Client: The target is a serine acetyltransferase from Hyphomicrobiales: MNIILRESAMQKIENELMRTVGLKQLVREDLEVNQRDWGRPGTRAAVVYRFGVWARSREHGLTRFIFSALHSLVNRYIRNVYGIEISPTAKIGRRLHIGHQGGIVIHRHATIGDDLLIRQGVTLGIGGIDRREFGPEFAPVLGDRVDLGVGAVVMGKVRIGNDVKIGPNAVVVTDVPDSTTVMAPPSRFMSRPKAD

The starting antibody Fv is: VH: EVKLQESGPSLVKPSQTLSLTCSVTGDSIEDGWWSWIRQFPGNRLEYMGFVLYRRVTYYNPSLKSRISITRDTSKNQYYLDLNSVTTEDTAVYYCANGGLAYWGQGTTVTVSS VL: DIELTQSPATLSVTPGNSVSISCRASQSLQIPSKENRLFWYQQKSHESPRLLIKYASTLLSGIPSRFSGSGSGTDFTLSINSVETEDLAVYFCQQSYQLPFTFGGGTKLEIK

Predicted complex (target, then binder):
Amino acid sequence: MNIILRESAMQKIENELMRTVGLKQLVREDLEVNQRDWGRPGTRAAVVYRFGVWARSREHGLTRFIFSALHSLVNRYIRNVYGIEISPTAKIGRRLHIGHQGGIVIHRHATIGDDLLIRQGVTLGIGGIDRREFGPEFAPVLGDRVDLGVGAVVMGKVRIGNDVKIGPNAVVVTDVPDSTTVMAPPSRFMSRPKAD
Amino acid sequence: EVKLQESGPSLVKPSQTLSLTCSVTGDSIEDGWWSWIRQFPGNRLEYMGFVLYRRVTYYNPSLKSRISITRDTSKNQYYLDLNSVTTEDTAVYYCANGGLAYWGQGTTVTVSS
Amino acid sequence: DIELTQSPATLSVTPGNSVSISCRASQSLQIPSKENRLFWYQQKSHESPRLLIKYASTLLSGIPSRFSGSGSGTDFTLSINSVETEDLAVYFCQQSYQLPFTFGGGTKLEIK
């Protein structure tokens, strides 16, 4: 088998932000919003994401393959140890702020604007709407300056506007207008049935 | 291809808990969005709720605190528990995926003394 | 909750003729990208609902081309061109604009 001709392993991706702003500046901005602390899992995850996008954007096939393989190894560590799962195919804007770690999933087709704040336990996913709609146009689209609270879930073909705050454990499966705060309902009290 | 199949009792007495199982084949339920819908006599459909990842659920407010939807990924099954049933809960119960594109065959549940 | 009002409740038609079923929503189902979060289902006797049309107008693969959907905002129409005897069913609209998802009351199509 000719490894150089295996298109899936060497697939170039196009990322307008990486092309116009560049790896160095994107990483610098990510570092600033993550408190300039390279030791934080969130910082490392953001940097590894940007490196992954950069690697998949290389023009030369051999270079793209080598750096993409390196990214895959490091990204596996980020995912398995820190619990932060981000694909280089996700389109995430400038200044990615990852507040904590653990249980963070950003779907590979998600599109997100600038200045995202994402906390632990947050899922941006596509599953459950319609398996026949598994593609980029069916993943969440988030605007700029979205603030995702602990454990929030954004699922399916939805648009989240700019300046939206999604509160802890809120479940968002429909569109949210700009400048809106979404809050989860209060806890429910549910009586357990007696045996028999 | 994804197939869903409901199972459980067809007759439940008032005040008891209705418990149904949906068995899913052809796909793993681990990453999916899984729903329950019921259809009353006279054809009216009501969306009951869903389960997403093991900790995330949604329940229709019309069911208040009576409903619970859970899952067991090792059995590839998810479940409906409806507490304190009345004759008004008599319906055909369907499981379905989140986009409501794949439905089970439905199971008829009658609530009567 | 978003109410979906279907009309008529019952519709009788001779095979070969065309019919239209109306669904009116209590609020707009159109998102900013102009997509409408409305779906059409067919339910034959003793069967579960079958998805026919997604997003108001997109016909699913495997559904006969005589079915079509139109409308936007609050007013939607399911059309069946040249009805066949196998189209005997109850037809429902459903919205996914907001939770809880809701269904129309159904329209029973009868074949004369």

How does it sit?

Consultant: With each chain numbered sequentially, heavy chain (HC) residues W33, F50, L52 and V56 cover a hydrophobic patch formed by target V153, M155, V171 and V173. Light chain (LC) residues E35, R37 and K54 form salt bridges with target K157, D175 and E133, respectively. All structures and binding changes here are computed, not measured. The best design so far serves as the template for each variant.

Client: What about HC G99R/Y102R? G99 grazes target G128, I129 and D130, and Y102 rests against target R131.

Consultant: Computed binding stays about level, so the template stands. HC R99 meets target I129 and pairs with E133, but HC R102 lies near target R132. Attraction and like-charge repulsion may cancel.

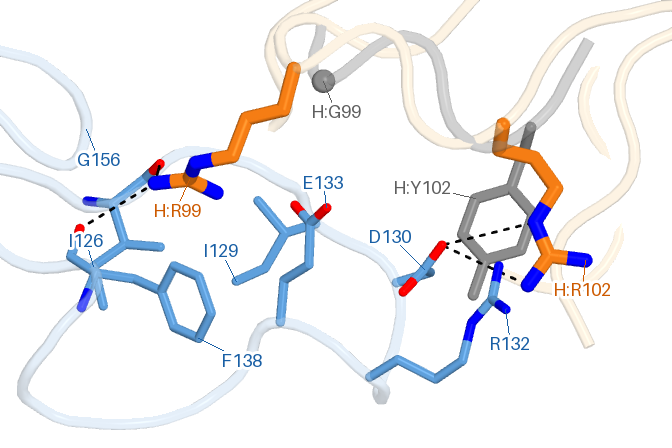
HC G99R/Y102R near target I129, R132 and E133, with old side chains gray, new ones orange and target residues blue. Here and below, any dashes link polar atoms that lie close in one sampled model; the text follows the consensus of the predictions, so the two can differ.

Client: And HC D31N with LC P32L/K34S? P32 brushes target D175, while the other two lack steady contacts.

Consultant: Computed binding goes up sharply, and this becomes the template. LC L32 lies against target R159, and LC I31 gains target P177. HC N31 and LC S34 make only light contacts. Leucine may suit arginine's aliphatic stem, and losing lysine may ease repulsion near R159, though no mutation is isolated.

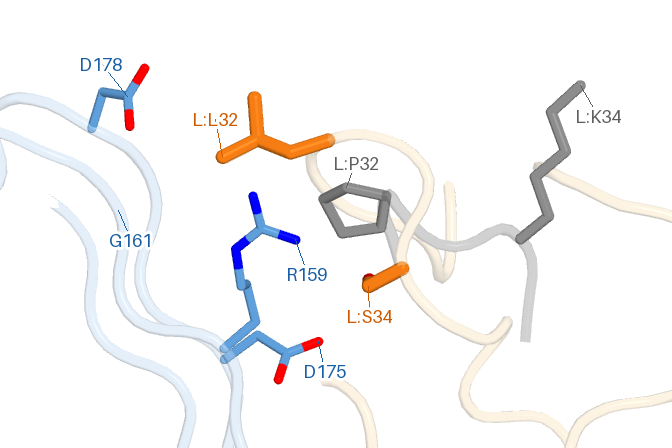
LC P32L/K34S with target R159, G161, D175 and D178.

Client: How about HC W33F/Y53Q? W33 hydrogen-bonds to target D130 and contacts V173; Y53 hydrogen-bonds to target T123 and contacts M155.

Consultant: The pair is expected to hurt badly. HC F33 keeps target V173 but has no ring NH to offer D130, and HC Q53 only skims target T123. HC V2, D27 and W34 also lose target I129. The original aromatics probably matter for combining packing with hydrogen bonding.

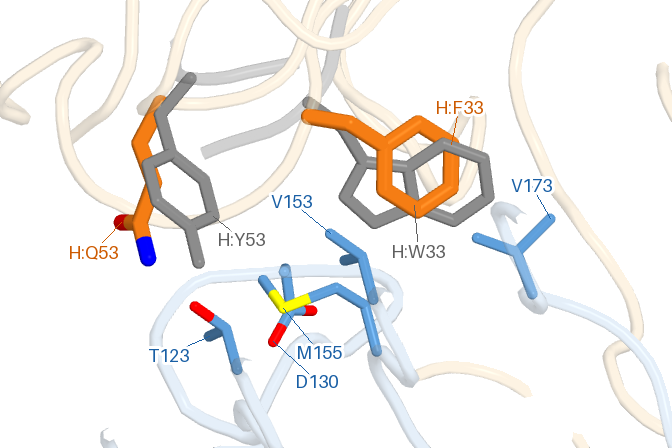
HC W33F/Y53Q with target T123, D130, M155 and V173.

Client: What of HC G26Q with LC E35W/Y55E? G26 grazes target R132, E35 pairs with target K157, and Y55 lightly touches target F134, F138 and K157.

Consultant: They are expected to reduce affinity greatly. No reliable binding arrangement emerges, so new contacts are unknown. Tryptophan cannot keep the salt bridge, which is one plausible cause.

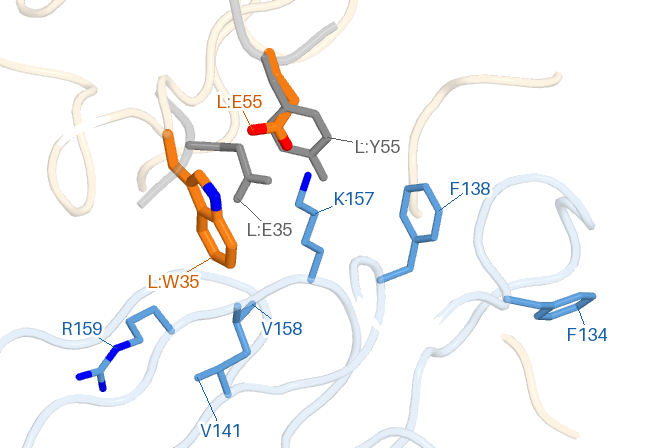
LC E35W/Y55E with target F134, F138 and K157.

Client: And LC S96Y/Q98D, where both original residues just reach target T174?

Consultant: Computed binding goes down steeply, and the antibody's placement becomes uncertain. Such faint contacts do not explain it; tyrosine might crowd the CDR3 loop.

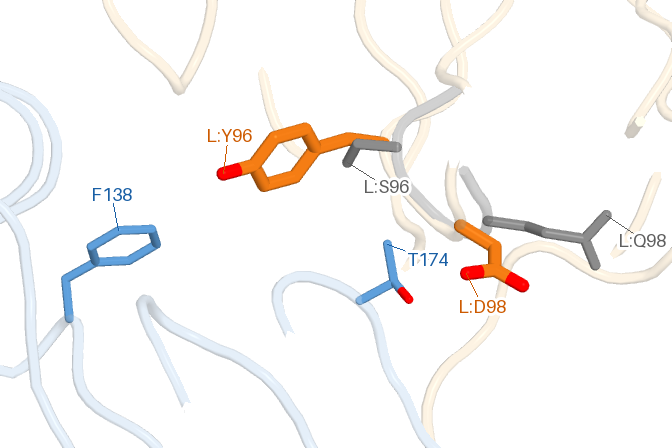
LC S96Y/Q98D laid onto the template's pose, with target F138 and T174.

Client: HC F50 covers target V171 and V173, and LC I31 sits against target D175 and P177. What happens with HC F50H and LC I31F?

Consultant: A large drop in affinity is expected, with no dependable model of the complex. Histidine may be too polar for the valines, or phenylalanine too bulky for isoleucine's place.

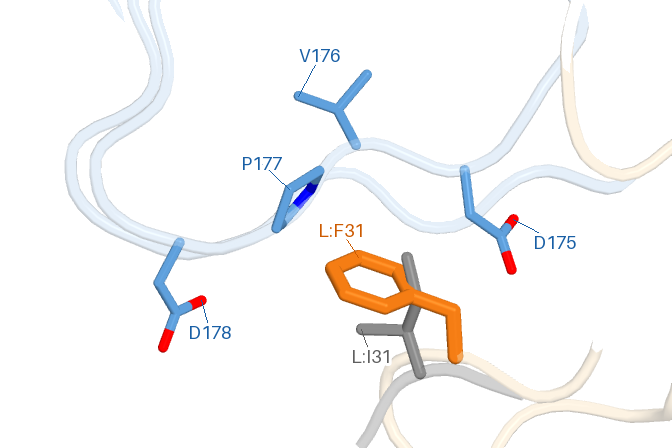
LC I31F with target D175, V176, P177 and D178.

Client: How does HC L52F/R54P fare? L52 contacts target V153 and M155, and R54 hydrogen-bonds to the backbone of target G121.

Consultant: It is expected to hurt severely, and the docking is unresolved. Proline cannot donate that hydrogen bond and may distort the loop, while phenylalanine may overfill the patch.

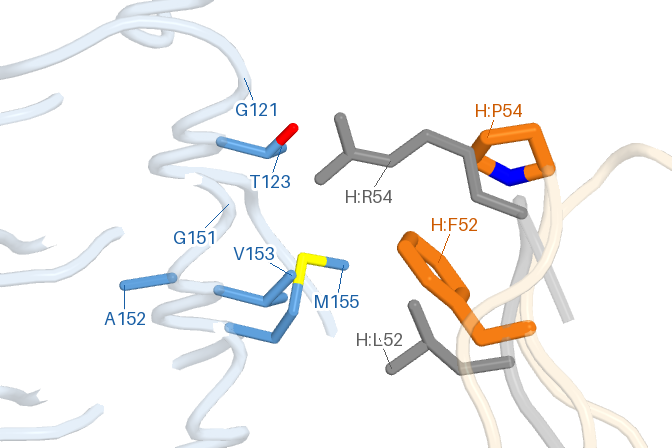
HC L52F/R54P with target G121, T123, V153 and M155.

Client: And HC N97K with LC S96L? N97 contacts target I129 and hydrogen-bonds to D130; S96 brushes target T174.

Consultant: Computed binding again goes far down, without a trustworthy pose. Lysine could in principle pair with target D130, but may be too long here. Both larger residues tried at LC 96 accompany losses, so crowding there is also possible.

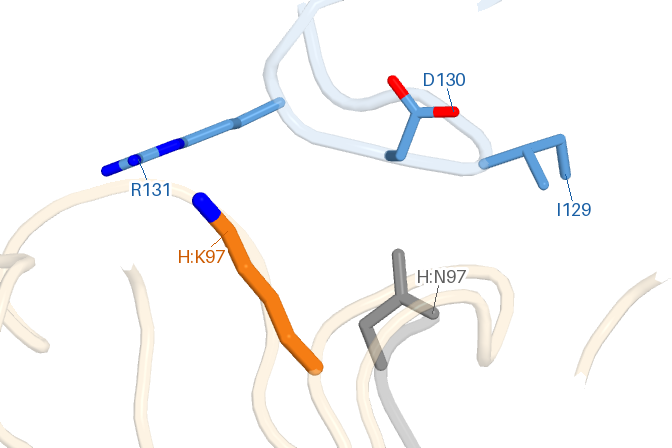
HC N97K with target I129, D130 and R131.

Client: What about HC T57A with LC Y97R? T57 has no lasting contact, and Y97 grazes target T174 and D175.

Consultant: These are expected to enhance affinity, and both enter the template. HC A57 still makes no steady contact, LC R97 touches the same residues lightly, and LC L32 gains target G161. Positive charge near target D175 may help, but no salt bridge appears and the contacts explain little.

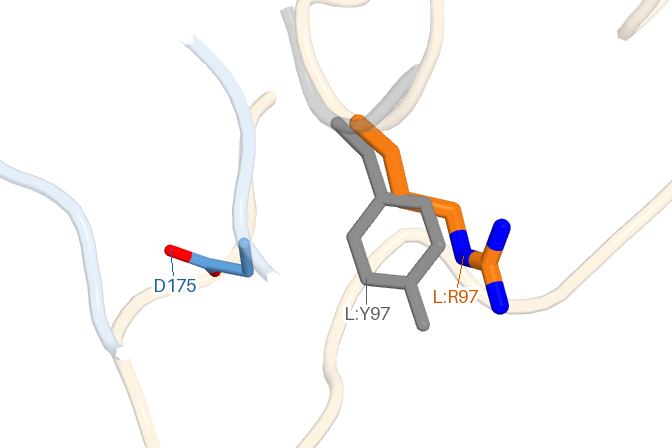
LC Y97R beside target D175.

Client: How about HC N97L with LC Y55R/R97I? N97 rests on target I129, Y55 lies along target K157, and R97 skims target T174 and D175.

Consultant: The combination is expected to hurt greatly, and its position on the target is unclear. LC R55 could be repelled by target K157. Since glutamate there also accompanies a loss, the missing ring may matter more than charge, although other mutations cloud both cases.

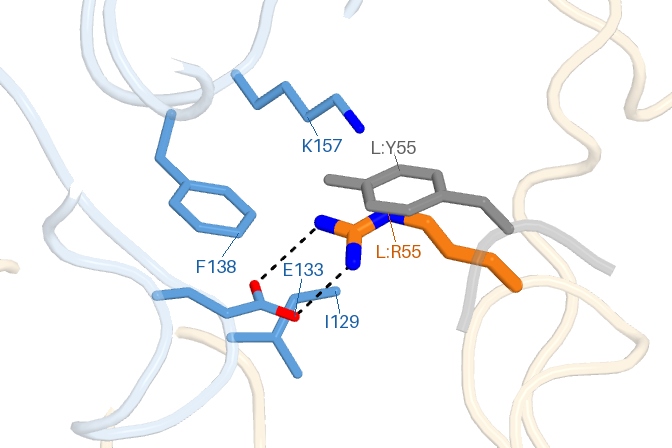
LC Y55R with target I129, E133, F138 and K157.

Client: And LC S33D/F39T? Neither original residue steadily touches the target.

Consultant: Computed binding goes up, making this the template. LC D33 forms a salt bridge with target R159, the likeliest benefit, while LC T39 stays out of contact. LC K54 and Y55 also engage target E133, although HC D27 loses target I129 and LC L32 loses target G161.

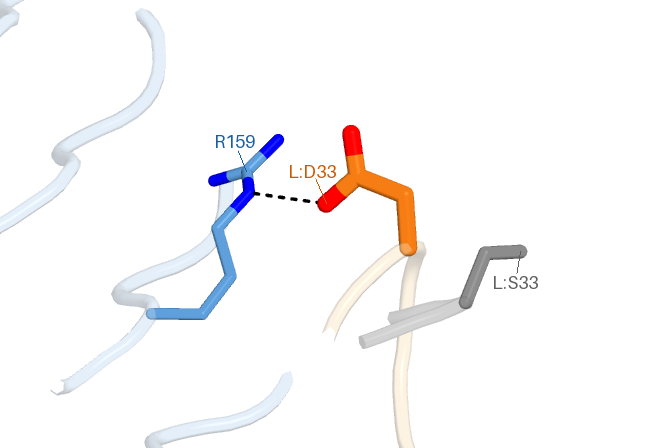
LC S33D beside target R159.

Client: What of HC F50Y with LC L32V? F50 covers target V171 and V173, and L32 leans on target R159.

Consultant: Expected affinity falls a long way. HC Y50 only grazes the valines, and LC V32 has no steady contact. HC Y102 gains a hydrogen bond to target D130 but, like HC V2 and W34, loses target I129. Valine seems too short, and tyrosine, like histidine, may be too polar.

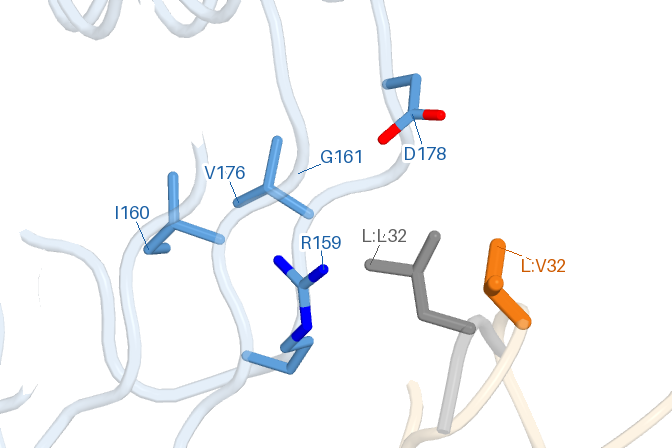
LC L32V with target R159, I160, G161 and V176.

Client: And LC D33S/L99R? D33 pairs with target R159, and L99 lightly touches target V173 and T174.

Consultant: Computed binding goes down heavily, with no settled pose. The salt bridge cannot survive, but earlier templates dock with serine at LC 33, so I suspect chiefly the bulky, charged arginine beside target V173.

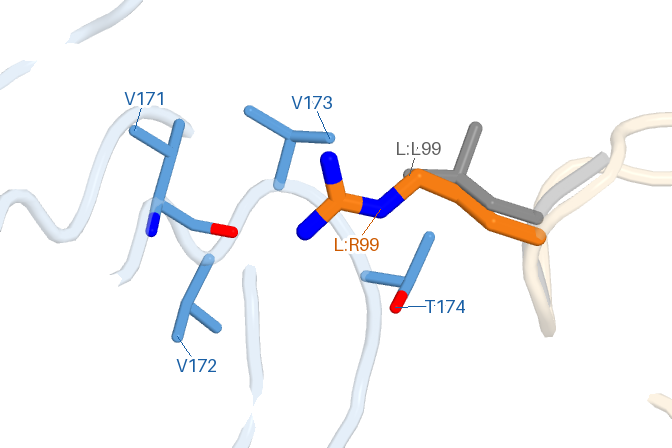
LC L99R laid onto the template's pose, with target V171, V173 and T174.

Client: What about HC N31D with LC L32G/R97K? N31 brushes target I129, L32 contacts target R159, and R97 skims target T174, D175 and P177.

Consultant: They are expected to reduce affinity substantially. HC D31 grazes target M155, LC K97 remains peripheral, and LC G32 makes no steady contact. LC I31 trades target P177 for R159, and LC S34 loses both R159 and its hydrogen bond to target D175. Without leucine, the CDR1 loop probably seats less well.

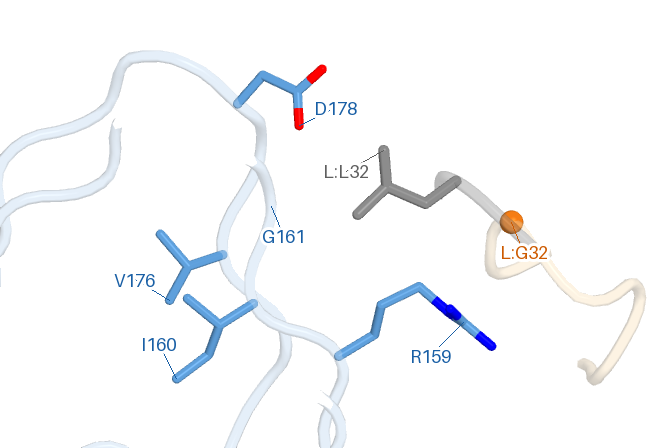
LC L32G with target R159, I160, G161 and V176.

Client: Which design is best overall?

Consultant: The one carrying HC D31N/T57A and LC P32L/S33D/K34S/F39T/Y97R. Its interface is confidently modelled, and its computed binding is far above the starting design's: VH: EVKLQESGPSLVKPSQTLSLTCSVTGDSIENGWWSWIRQFPGNRLEYMGFVLYRRVAYYNPSLKSRISITRDTSKNQYYLDLNSVTTEDTAVYYCANGGLAYWGQGTTVTVSS VL: DIELTQSPATLSVTPGNSVSISCRASQSLQILDSENRLTWYQQKSHESPRLLIKYASTLLSGIPSRFSGSGSGTDFTLSINSVETEDLAVYFCQQSRQLPFTFGGGTKLEIK

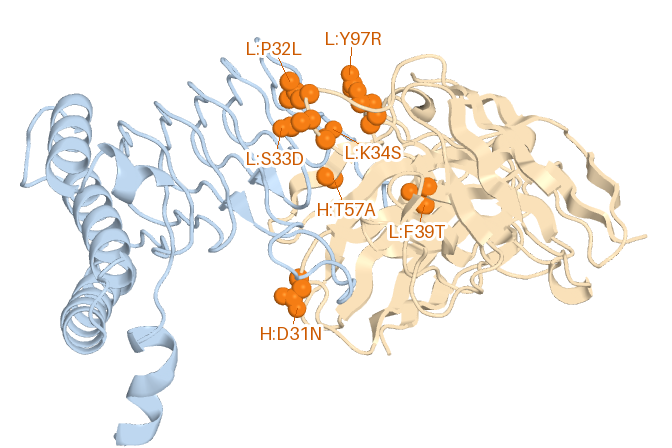
The whole final complex, with the target pale blue, the binder pale orange and side chains that differ from the start as orange spheres.

Client: So what does this target want from a binder?

Consultant: The predictions favor hydrophobic cover for target V153, V171 and V173, supplied by HC W33, F50 and L52, with HC Y53 hydrogen-bonding to target T123. HC V2, W34, N97 and Y102 gather around target I129.

On the LC, they favor aliphatic I31 against target P177, and leucine at 32 with an acid at 33 for target R159. Small, polar S34 and basic R37 meet target D175, acidic E35 and aromatic Y55 meet target K157, and basic K54 pairs with target E133.

They disfavor more polar rings at HC 50, shorter residues at LC 32, charges at LC 55, arginine at LC 99, and bulkier residues at HC 52, HC 97, LC 31 or LC 96. Because every variant combines mutations, each preference for a single position remains an inference.